Side-chain preferences at a nanobody interface with PGAM5

PGAM5 is a mitochondrial serine/threonine protein phosphatase. The site considered here consists mostly of loops, with contributions from helices and a strand, and mixes charged and polar side chains with a few hydrophobic ones.

Target sequence: MRDPKSLVKPMKPDNESNQNTYHEQLINKTAKATRHIILIRHGQYNVEAKTDADGTLTNLGRQQAEATGKRLQELGFPYTLLVHSTMTRAQETAKIIEKSLKNIKVKCDPILNEGSPIQPEPPSSNWKPEVNYYRDGPRIEAAFRKYFHRADFSQKNDSYTILVCHANVIRYFVCRALQFPPKSWLRLSLNHASITWVTIYPDGIVKLWVFGESGHMKPQLIS

Starting nanobody (VHH) sequence: DVQLVESGGGLVHPGGSLRLSCAASGRTSSLYLTGWFRQAPGKDREFVAAISWDLGDRYYADSVQGRFTISRDNDKNSVYLQMNSLKPEDTAVYYCAAREGGDGDSVGAEFDYWGRGTQVTVSS

The predicted pose of the binder on its target:
Amino acid sequence: MRDPKSLVKPMKPDNESNQNTYHEQLINKTAKATRHIILIRHGQYNVEAKTDADGTLTNLGRQQAEATGKRLQELGFPYTLLVHSTMTRAQETAKIIEKSLKNIKVKCDPILNEGSPIQPEPPSSNWKPEVNYYRDGPRIEAAFRKYFHRADFSQKNDSYTILVCHANVIRYFVCRALQFPPKSWLRLSLNHASITWVTIYPDGIVKLWVFGESGHMKPQLIS
Amino acid sequence: DVQLVESGGGLVHPGGSLRLSCAASGRTSSLYLTGWFRQAPGKDREFVAAISWDLGDRYYADSVQGRFTISRDNDKNSVYLQMNSLKPEDTAVYYCAAREGGDGDSVGAEFDYWGRGTQVTVSS
Repeated sequence: MRDPKSLVKPMKPDNESNQNTYHEQLINKTAKATRHIILIRHGQYNVEAKTDADGTLTNLGRQQAEATGKRLQELGFPYTLLVHSTMTRAQETAKIIEKSLKNIKVKCDPILNEGSPIQPEPPSSNWKPEVNYYRDGPRIEAAFRKYFHRADFSQKNDSYTILVCHANVIRYFVCRALQFPPKSWLRLSLNHASITWVTIYPDGIVKLWVFGESGHMKPQLIS
Repeated sequence: DVQLVESGGGLVHPGGSLRLSCAASGRTSSLYLTGWFRQAPGKDREFVAAISWDLGDRYYADSVQGRFTISRDNDKNSVYLQMNSLKPEDTAVYYCAAREGGDGDSVGAEFDYWGRGTQVTVSS
């Protein structure tokens, strides 16, 4: 089981100093702030589209994203950053949510793109070729490490980061963050545009407050 | 391979209901999405609805949202389309179609498996 203090920010690729001790040096430093990570699954989209560019949200998907944006506004947290995957459905969802959140910084990151993180247990009827897990698994693990870490010691204030991404990566991130068996990710279920909220405390302890929350949406919006 | 067999088509008056069934057999464990397309005479085939086997995510074309409901039974490897409030423009041959799991970019994969179709006619 991972020592909570070891959940530290990964080294940046262009750091040229003595990189062999970087991880150990960060573990020994005390964090002061709490990091909140709010995971949003994209809205329903045109699943039959032949290209990512055509994989736009449906009318229902846009309504779902609007409801989620309104809910995030009502919660009133001091959101500091919104990051979305580069897939069209996530970009559109993020754009709609941004309209409800004043002056939030927005970035995109392809590391958050959908994929096949690890072969699930028990095996699913939607089995995928083993090569997909080998291709995507390392990227999705890197995405987990990039975003799910305790605050740097220089961070003075709590932060609220919104990640707009996809069902498989969200399920994997939650399993990894809480140290559940990663293969269990398919046992978690979440609706389009649902809200998942994870907190990483200064000591590296992780708590899940809600997974796949959709109670802010009218039943006819649920998909 | 995968075989898809549709049933439940027929003739119905406007405002009526029909329930279509699609039974999948063969290597069904590789399927990611199963759903329905339709083709009216003289028109292109169009997407109607689909459901994923992993999460049960439901997808609908805007033209049928609120009137059609897709569902599944994993034990029977079957997908159902409940069609309510049918209109003459819903008249078409309805095809069951299925898509295997894709790479990490799940958009752009083709629906590789197709049934023979079942006729739905909505007429006064």

Residues are numbered sequentially along each chain, not by an antibody scheme. Every structure and every effect on binding described here comes from computation rather than experiment.

At the outset, the binder's CDR2 sets Leu55 against target Arg171, Asp57 against target Arg41, and Tyr59 among target Tyr45, Val47 and His192. CDR1 meets target Asn126 and Trp127, CDR3 lies by target Ala49 and Thr51, and the framework adds contacts of its own. Each round starts from the best design so far, called the parent sequence.

Against the parent sequence, the Ala50→Gly and Gly108→Ser variant roughly ties on predicted affinity. Binder position 50 makes no lasting contact in either form. In CDR3, Ser108 exchanges a hydrogen bond to the backbone of target Ala49 for one to that of Lys50, apparently an even trade. Neither swap is kept.

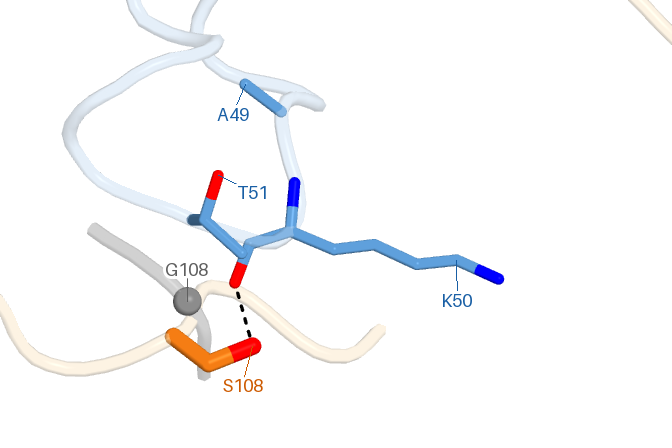
Gly108→Ser, with the old residue in gray, the new side chain in orange, and target Ala49, Lys50 and Thr51 in blue. In every panel, a dashed line is a polar contact in that particular model; the text counts only contacts that most of the models share.

Introducing Tyr59→Met into the binder sharply lowers its predicted affinity. The tyrosine rests against target Tyr45, Val47 and His192, whereas the methionine variant cannot be placed reliably on the target. A flexible chain is probably a poor substitute for a broad, rigid ring here, and Tyr59 stays.

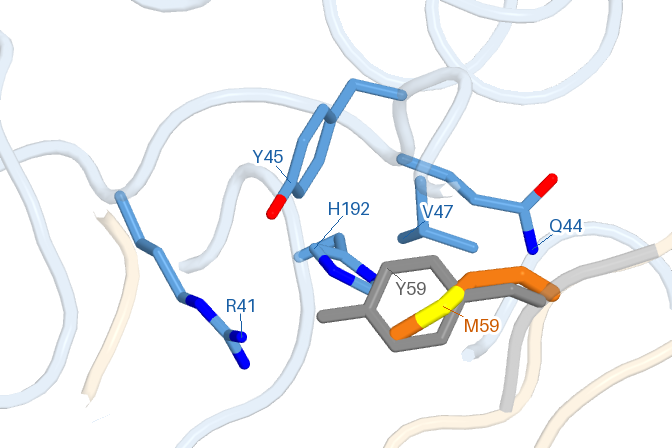
Tyr59→Met beside target Tyr45, Val47 and His192.

With Leu55→Glu, Gly101→Glu and Gly104→Leu, modelled engagement fades greatly. The parent's Leu55 lies against target Arg171 and Ser189, and the two CDR3 glycines have no stable partners. The variant yields no dependable bound structure, so contacts cannot show which swap does the harm. All are discarded.

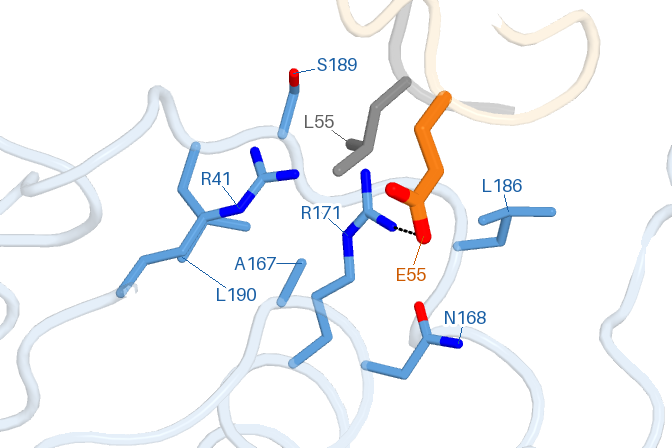
Leu55→Glu near target Arg171, Leu186 and Ser189.

The Asp57→Ser variant's predicted affinity increases greatly. The CDR2 aspartate forms a salt bridge with target Arg41 and leans on His192; serine replaces these contacts with a hydrogen bond to Arg41. The backbones of binder Arg58 and Tyr60 also gain hydrogen bonds to target Ser223 and Gln44, respectively. A small, neutral side chain may let this stretch seat better while costing less to remove from water. This variant becomes the parent sequence.

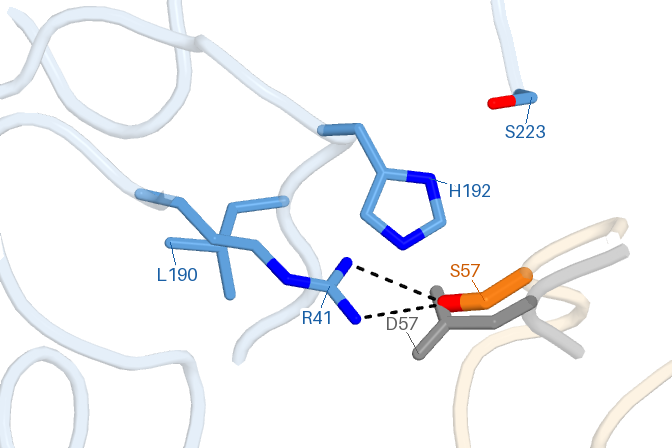
Asp57→Ser with target Arg41, His192 and Ser223.

Against that parent, the Ser29→Gln, Tyr59→Pro and Ser106→Val variant loses heavily on computed affinity. Beforehand, binder Ser29 contacts target Ser125 and Asn126, and binder Ser106 has no consistent partner; afterwards, no trustworthy binding arrangement emerges. Proline removes both the Tyr59 ring and a backbone hydrogen-bond donor, making it a plausible but unproven cause. The parent stands.

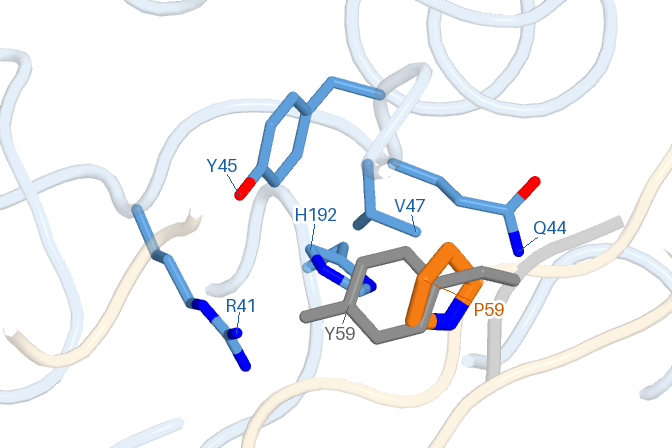
Tyr59→Pro among target Gln44, Tyr45, Val47 and His192.

Introducing Thr34→Met, Val107→Ile and Asp112→Val raises the binder's predicted affinity. In the parent's CDR3, Val107 makes no persistent contact, while the larger isoleucine reaches target Thr51 and Asp52. Binder positions 34 and 112 have no regular partner before or after. Binder Leu55 loses contact with target Leu190, and binder Glu110 its salt bridge to target Lys50. The new packing may outweigh these losses, although the other swaps could help indirectly. All three are carried forward.

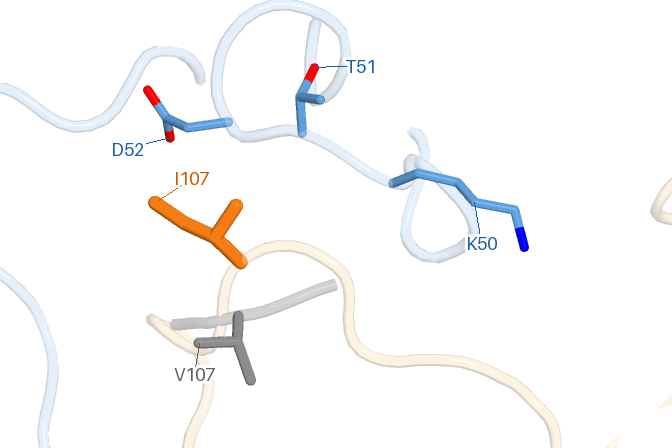
Val107→Ile alongside target Lys50, Thr51 and Asp52.

With Thr28→Ile, Leu31→Asn and Ser52→Thr, engagement is predicted to fade steeply. The contacts do not explain this. In CDR1, Leu31 only grazes target Asn126, whereas Asn31 lies against target Trp127 and hydrogen-bonds to its backbone. Other contacts are gained too, and binder positions 28 and 52 form no lasting ones in either design. None of the swaps is retained from this round.

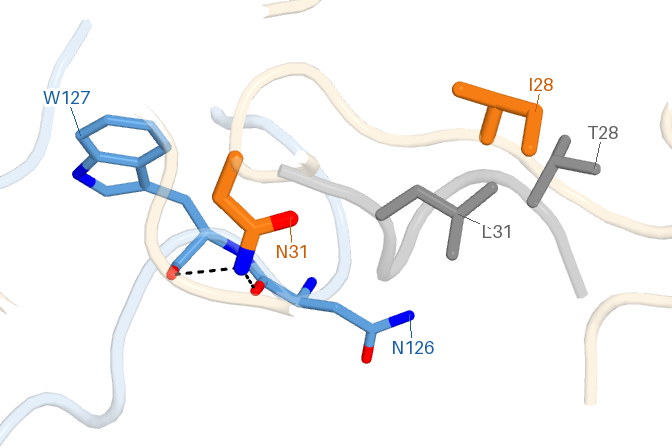
Leu31→Asn and Thr28→Ile with target Asn126 and Trp127, the old binder overlaid on the new pose.

The Leu55→Lys variant's computed affinity decreases greatly. Leucine sits against target Arg171 and Ser189. Lysine stays by Arg171 and finds a salt bridge with target Glu114, but brings its positive charge close to target Arg41. Binder Asp54 loses its salt bridge to Arg171, and binder Arg58 its hydrogen bonds to target Gln44 and Ile222. A cation among these arginines seems to disturb more than it adds, so leucine remains.

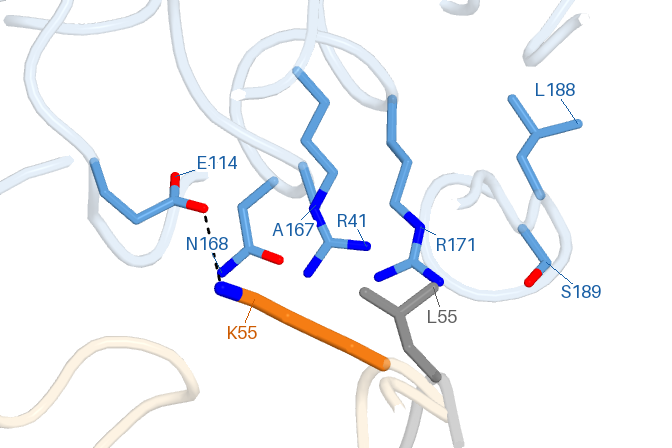
Leu55→Lys with target Arg41, Glu114, Ala167 and Arg171.

Against the parent sequence, the Trp53→Arg, Ser57→Asp and Arg99→Ala variant loses by a wide margin on predicted affinity. Binder position 53 only skims the target either way, and Ala99 lacks the arginine's hydrogen bond to the backbone of target Val47. Asp57 restores the salt bridge with target Arg41, yet binder Asp54 loses its bridge to target Arg171, and binder Arg58 its bonds to target Ile222 and Ser223. This fits the earlier preference for Ser57, though the round does not isolate it. The variant is dropped.

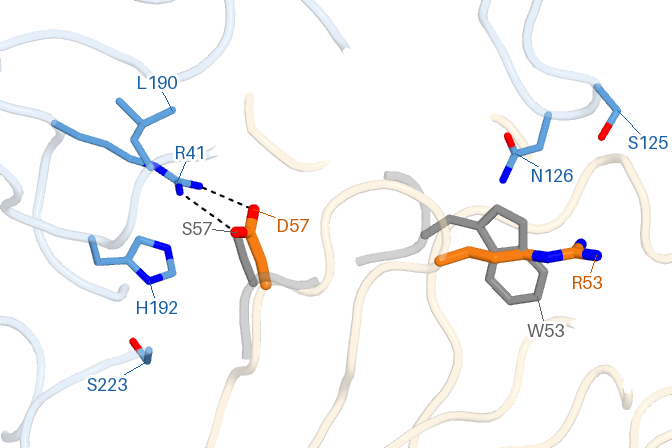
Ser57→Asp and Trp53→Arg near target Arg41, Ser125, Asn126 and His192.

Introducing Ser30→Tyr into CDR1 lowers the expected affinity. Serine brushes target Trp127, and tyrosine makes similarly faint contact with Ser125 and Trp127. Interactions appear elsewhere, including a salt bridge from binder Asp105 to target Lys128, so the contacts leave the decline unexplained. Ser30 is kept.

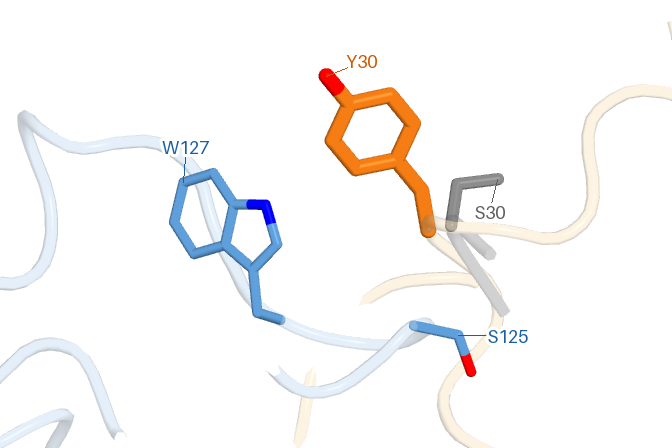
Ser30→Tyr next to target Ser125 and Trp127.

With Arg27→Leu and Leu31→Asn, modelled engagement intensifies. Binder position 27 has no settled partner in either form, while Asn31 again replaces a glancing contact at target Asn126 with packing on Trp127 and a hydrogen bond to its backbone. Binder Leu55 and Tyr59 gain hydrogen bonds to target Ser189 and His192, respectively, although binder Ile107 parts from target Asp52. Both swaps enter the parent sequence. Neither is tested alone, but the result suggests that the earlier loss with Asn31 owes more to its companions, Ile28 or Thr52.

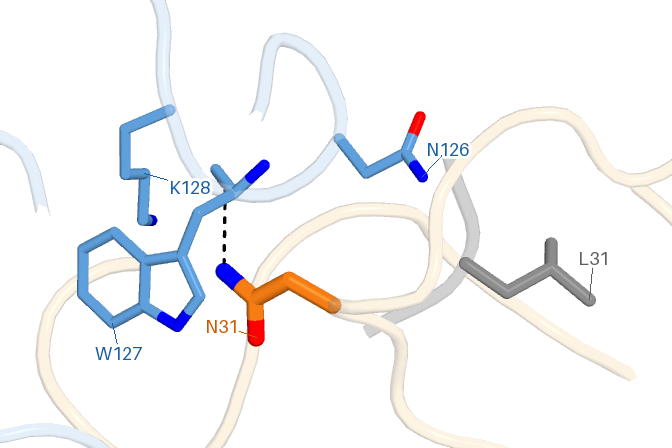
Leu31→Asn with target Asn126, Trp127 and Lys128, the old binder superimposed on the new pose.

The predicted affinity of the Leu55→Phe, Ser57→Tyr and Gly104→Ser variant decreases. Phe55 leaves target Arg171 for Arg187 and Leu188, still touching Ser189. Tyr57 spreads over target Arg41, Leu190 and Asn191, with hydrogen bonds that include one to Arg171, which loses its salt bridge to binder Asp54. Ser104 gives up the glycine's backbone bond to target Arg89. The larger rings may displace useful interactions as they make new ones, and the parent is unchanged.

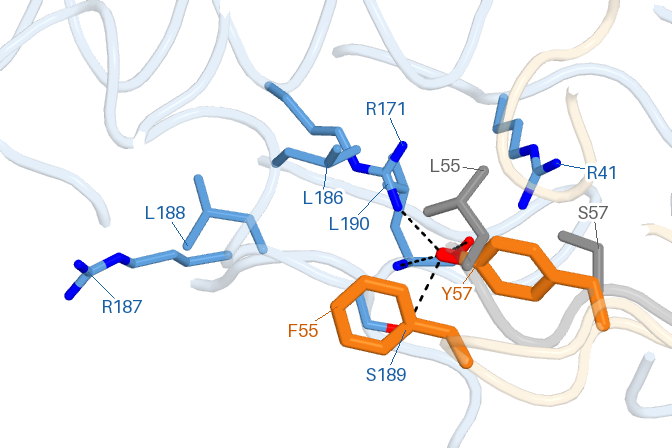
Leu55→Phe and Ser57→Tyr amid target Arg41, Arg171, Ser189 and Leu190.

Against the parent sequence, the Asn31→Lys and Asp54→Gly variant loses substantially on computed affinity. Lys31 trades the contacts with target Trp127 for packing against Ser124. Gly54, lacking a carboxylate, cannot pair with target Arg171 and merely grazes Leu186. Binder Arg58 and Tyr59 also shed hydrogen bonds. Either swap could account for the drop, and neither is adopted.

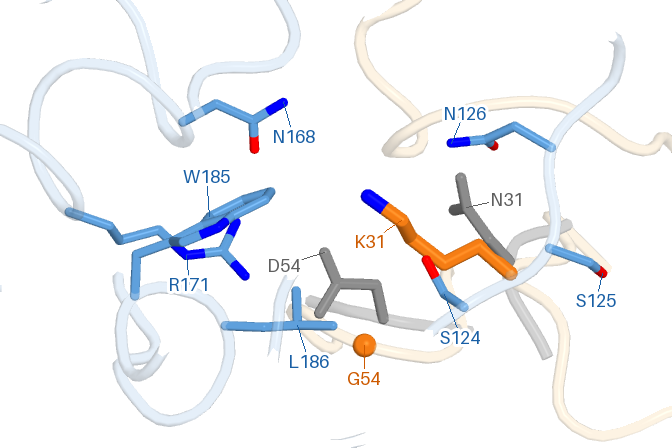
Asn31→Lys and Asp54→Gly with target Ser124, Arg171 and Leu186.

Introducing Leu55→Ala, Tyr59→Glu and Gly101→Asp greatly lowers predicted affinity. In the parent, Leu55 engages target Arg171 and Ser189, Tyr59 spans target Gln44, Tyr45, Val47 and His192, and Gly101 just reaches target Lys128. The variant gives no reliable complex to inspect, but removing two packing side chains together is a likely reason. It is set aside.

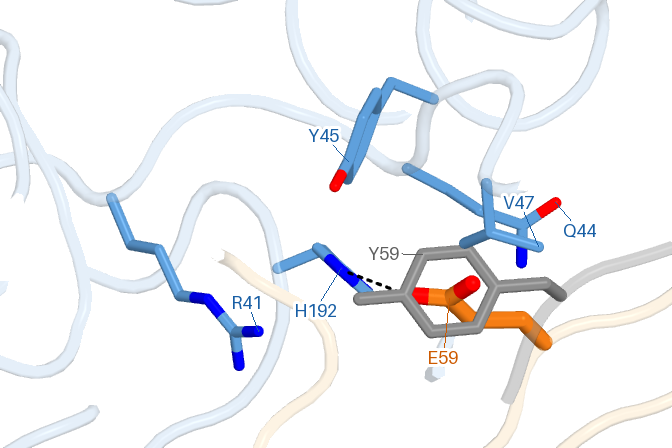
Tyr59→Glu beside target Gln44, Tyr45, Val47 and His192.

The best design overall carries Arg27→Leu, Leu31→Asn, Thr34→Met, Asp57→Ser, Val107→Ile and Asp112→Val. It is predicted to bind far better than the starting nanobody, and its interface is modelled with confidence.

Final sequence: DVQLVESGGGLVHPGGSLRLSCAASGLTSSNYLMGWFRQAPGKDREFVAAISWDLGSRYYADSVQGRFTISRDNDKNSVYLQMNSLKPEDTAVYYCAAREGGDGDSIGAEFVYWGRGTQVTVSS

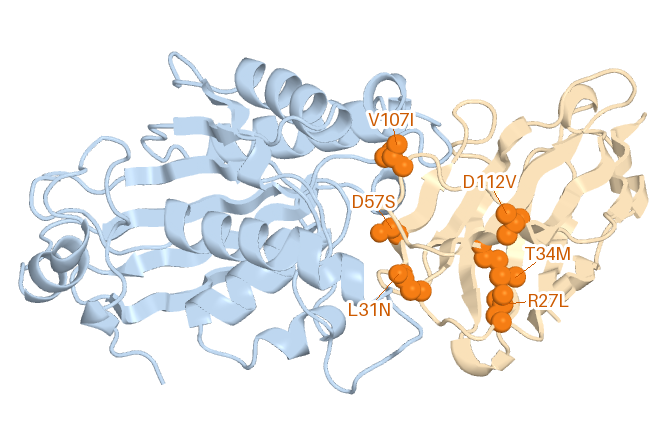
The whole final complex, with the target in pale blue, the binder in pale orange, and side chains that differ from the start as orange spheres.

For this target, the predictions favor an interface built around the binder's CDR2. The clearest preferences, each isolated by a single swap, are an aromatic Tyr59 against target Tyr45, Val47 and His192, a small neutral Ser57 beside target Arg41, and an aliphatic Leu55 against target Arg171 and Ser189. Combined swaps lend more tentative support to an acidic Asp54 for target Arg171, a polar Asn31 for target Trp127, and a hydrophobic Ile107 for target Thr51. Around these, binder Arg58 hydrogen-bonds to target Gln44, Ile222 and Ser223, and the CDR3 acids Asp103, Asp105 and Glu110 pair with target Arg41, Lys128 and Lys50, respectively.

The predictions disfavor replacing binder Tyr59, placing charge at positions 55 or 57, and putting tyrosine at position 30, and less certainly they argue against large rings at 55 and 57. They also caution against counting on a new salt bridge, since the designs expected to bind best are those that keep the surrounding CDR2 contacts intact.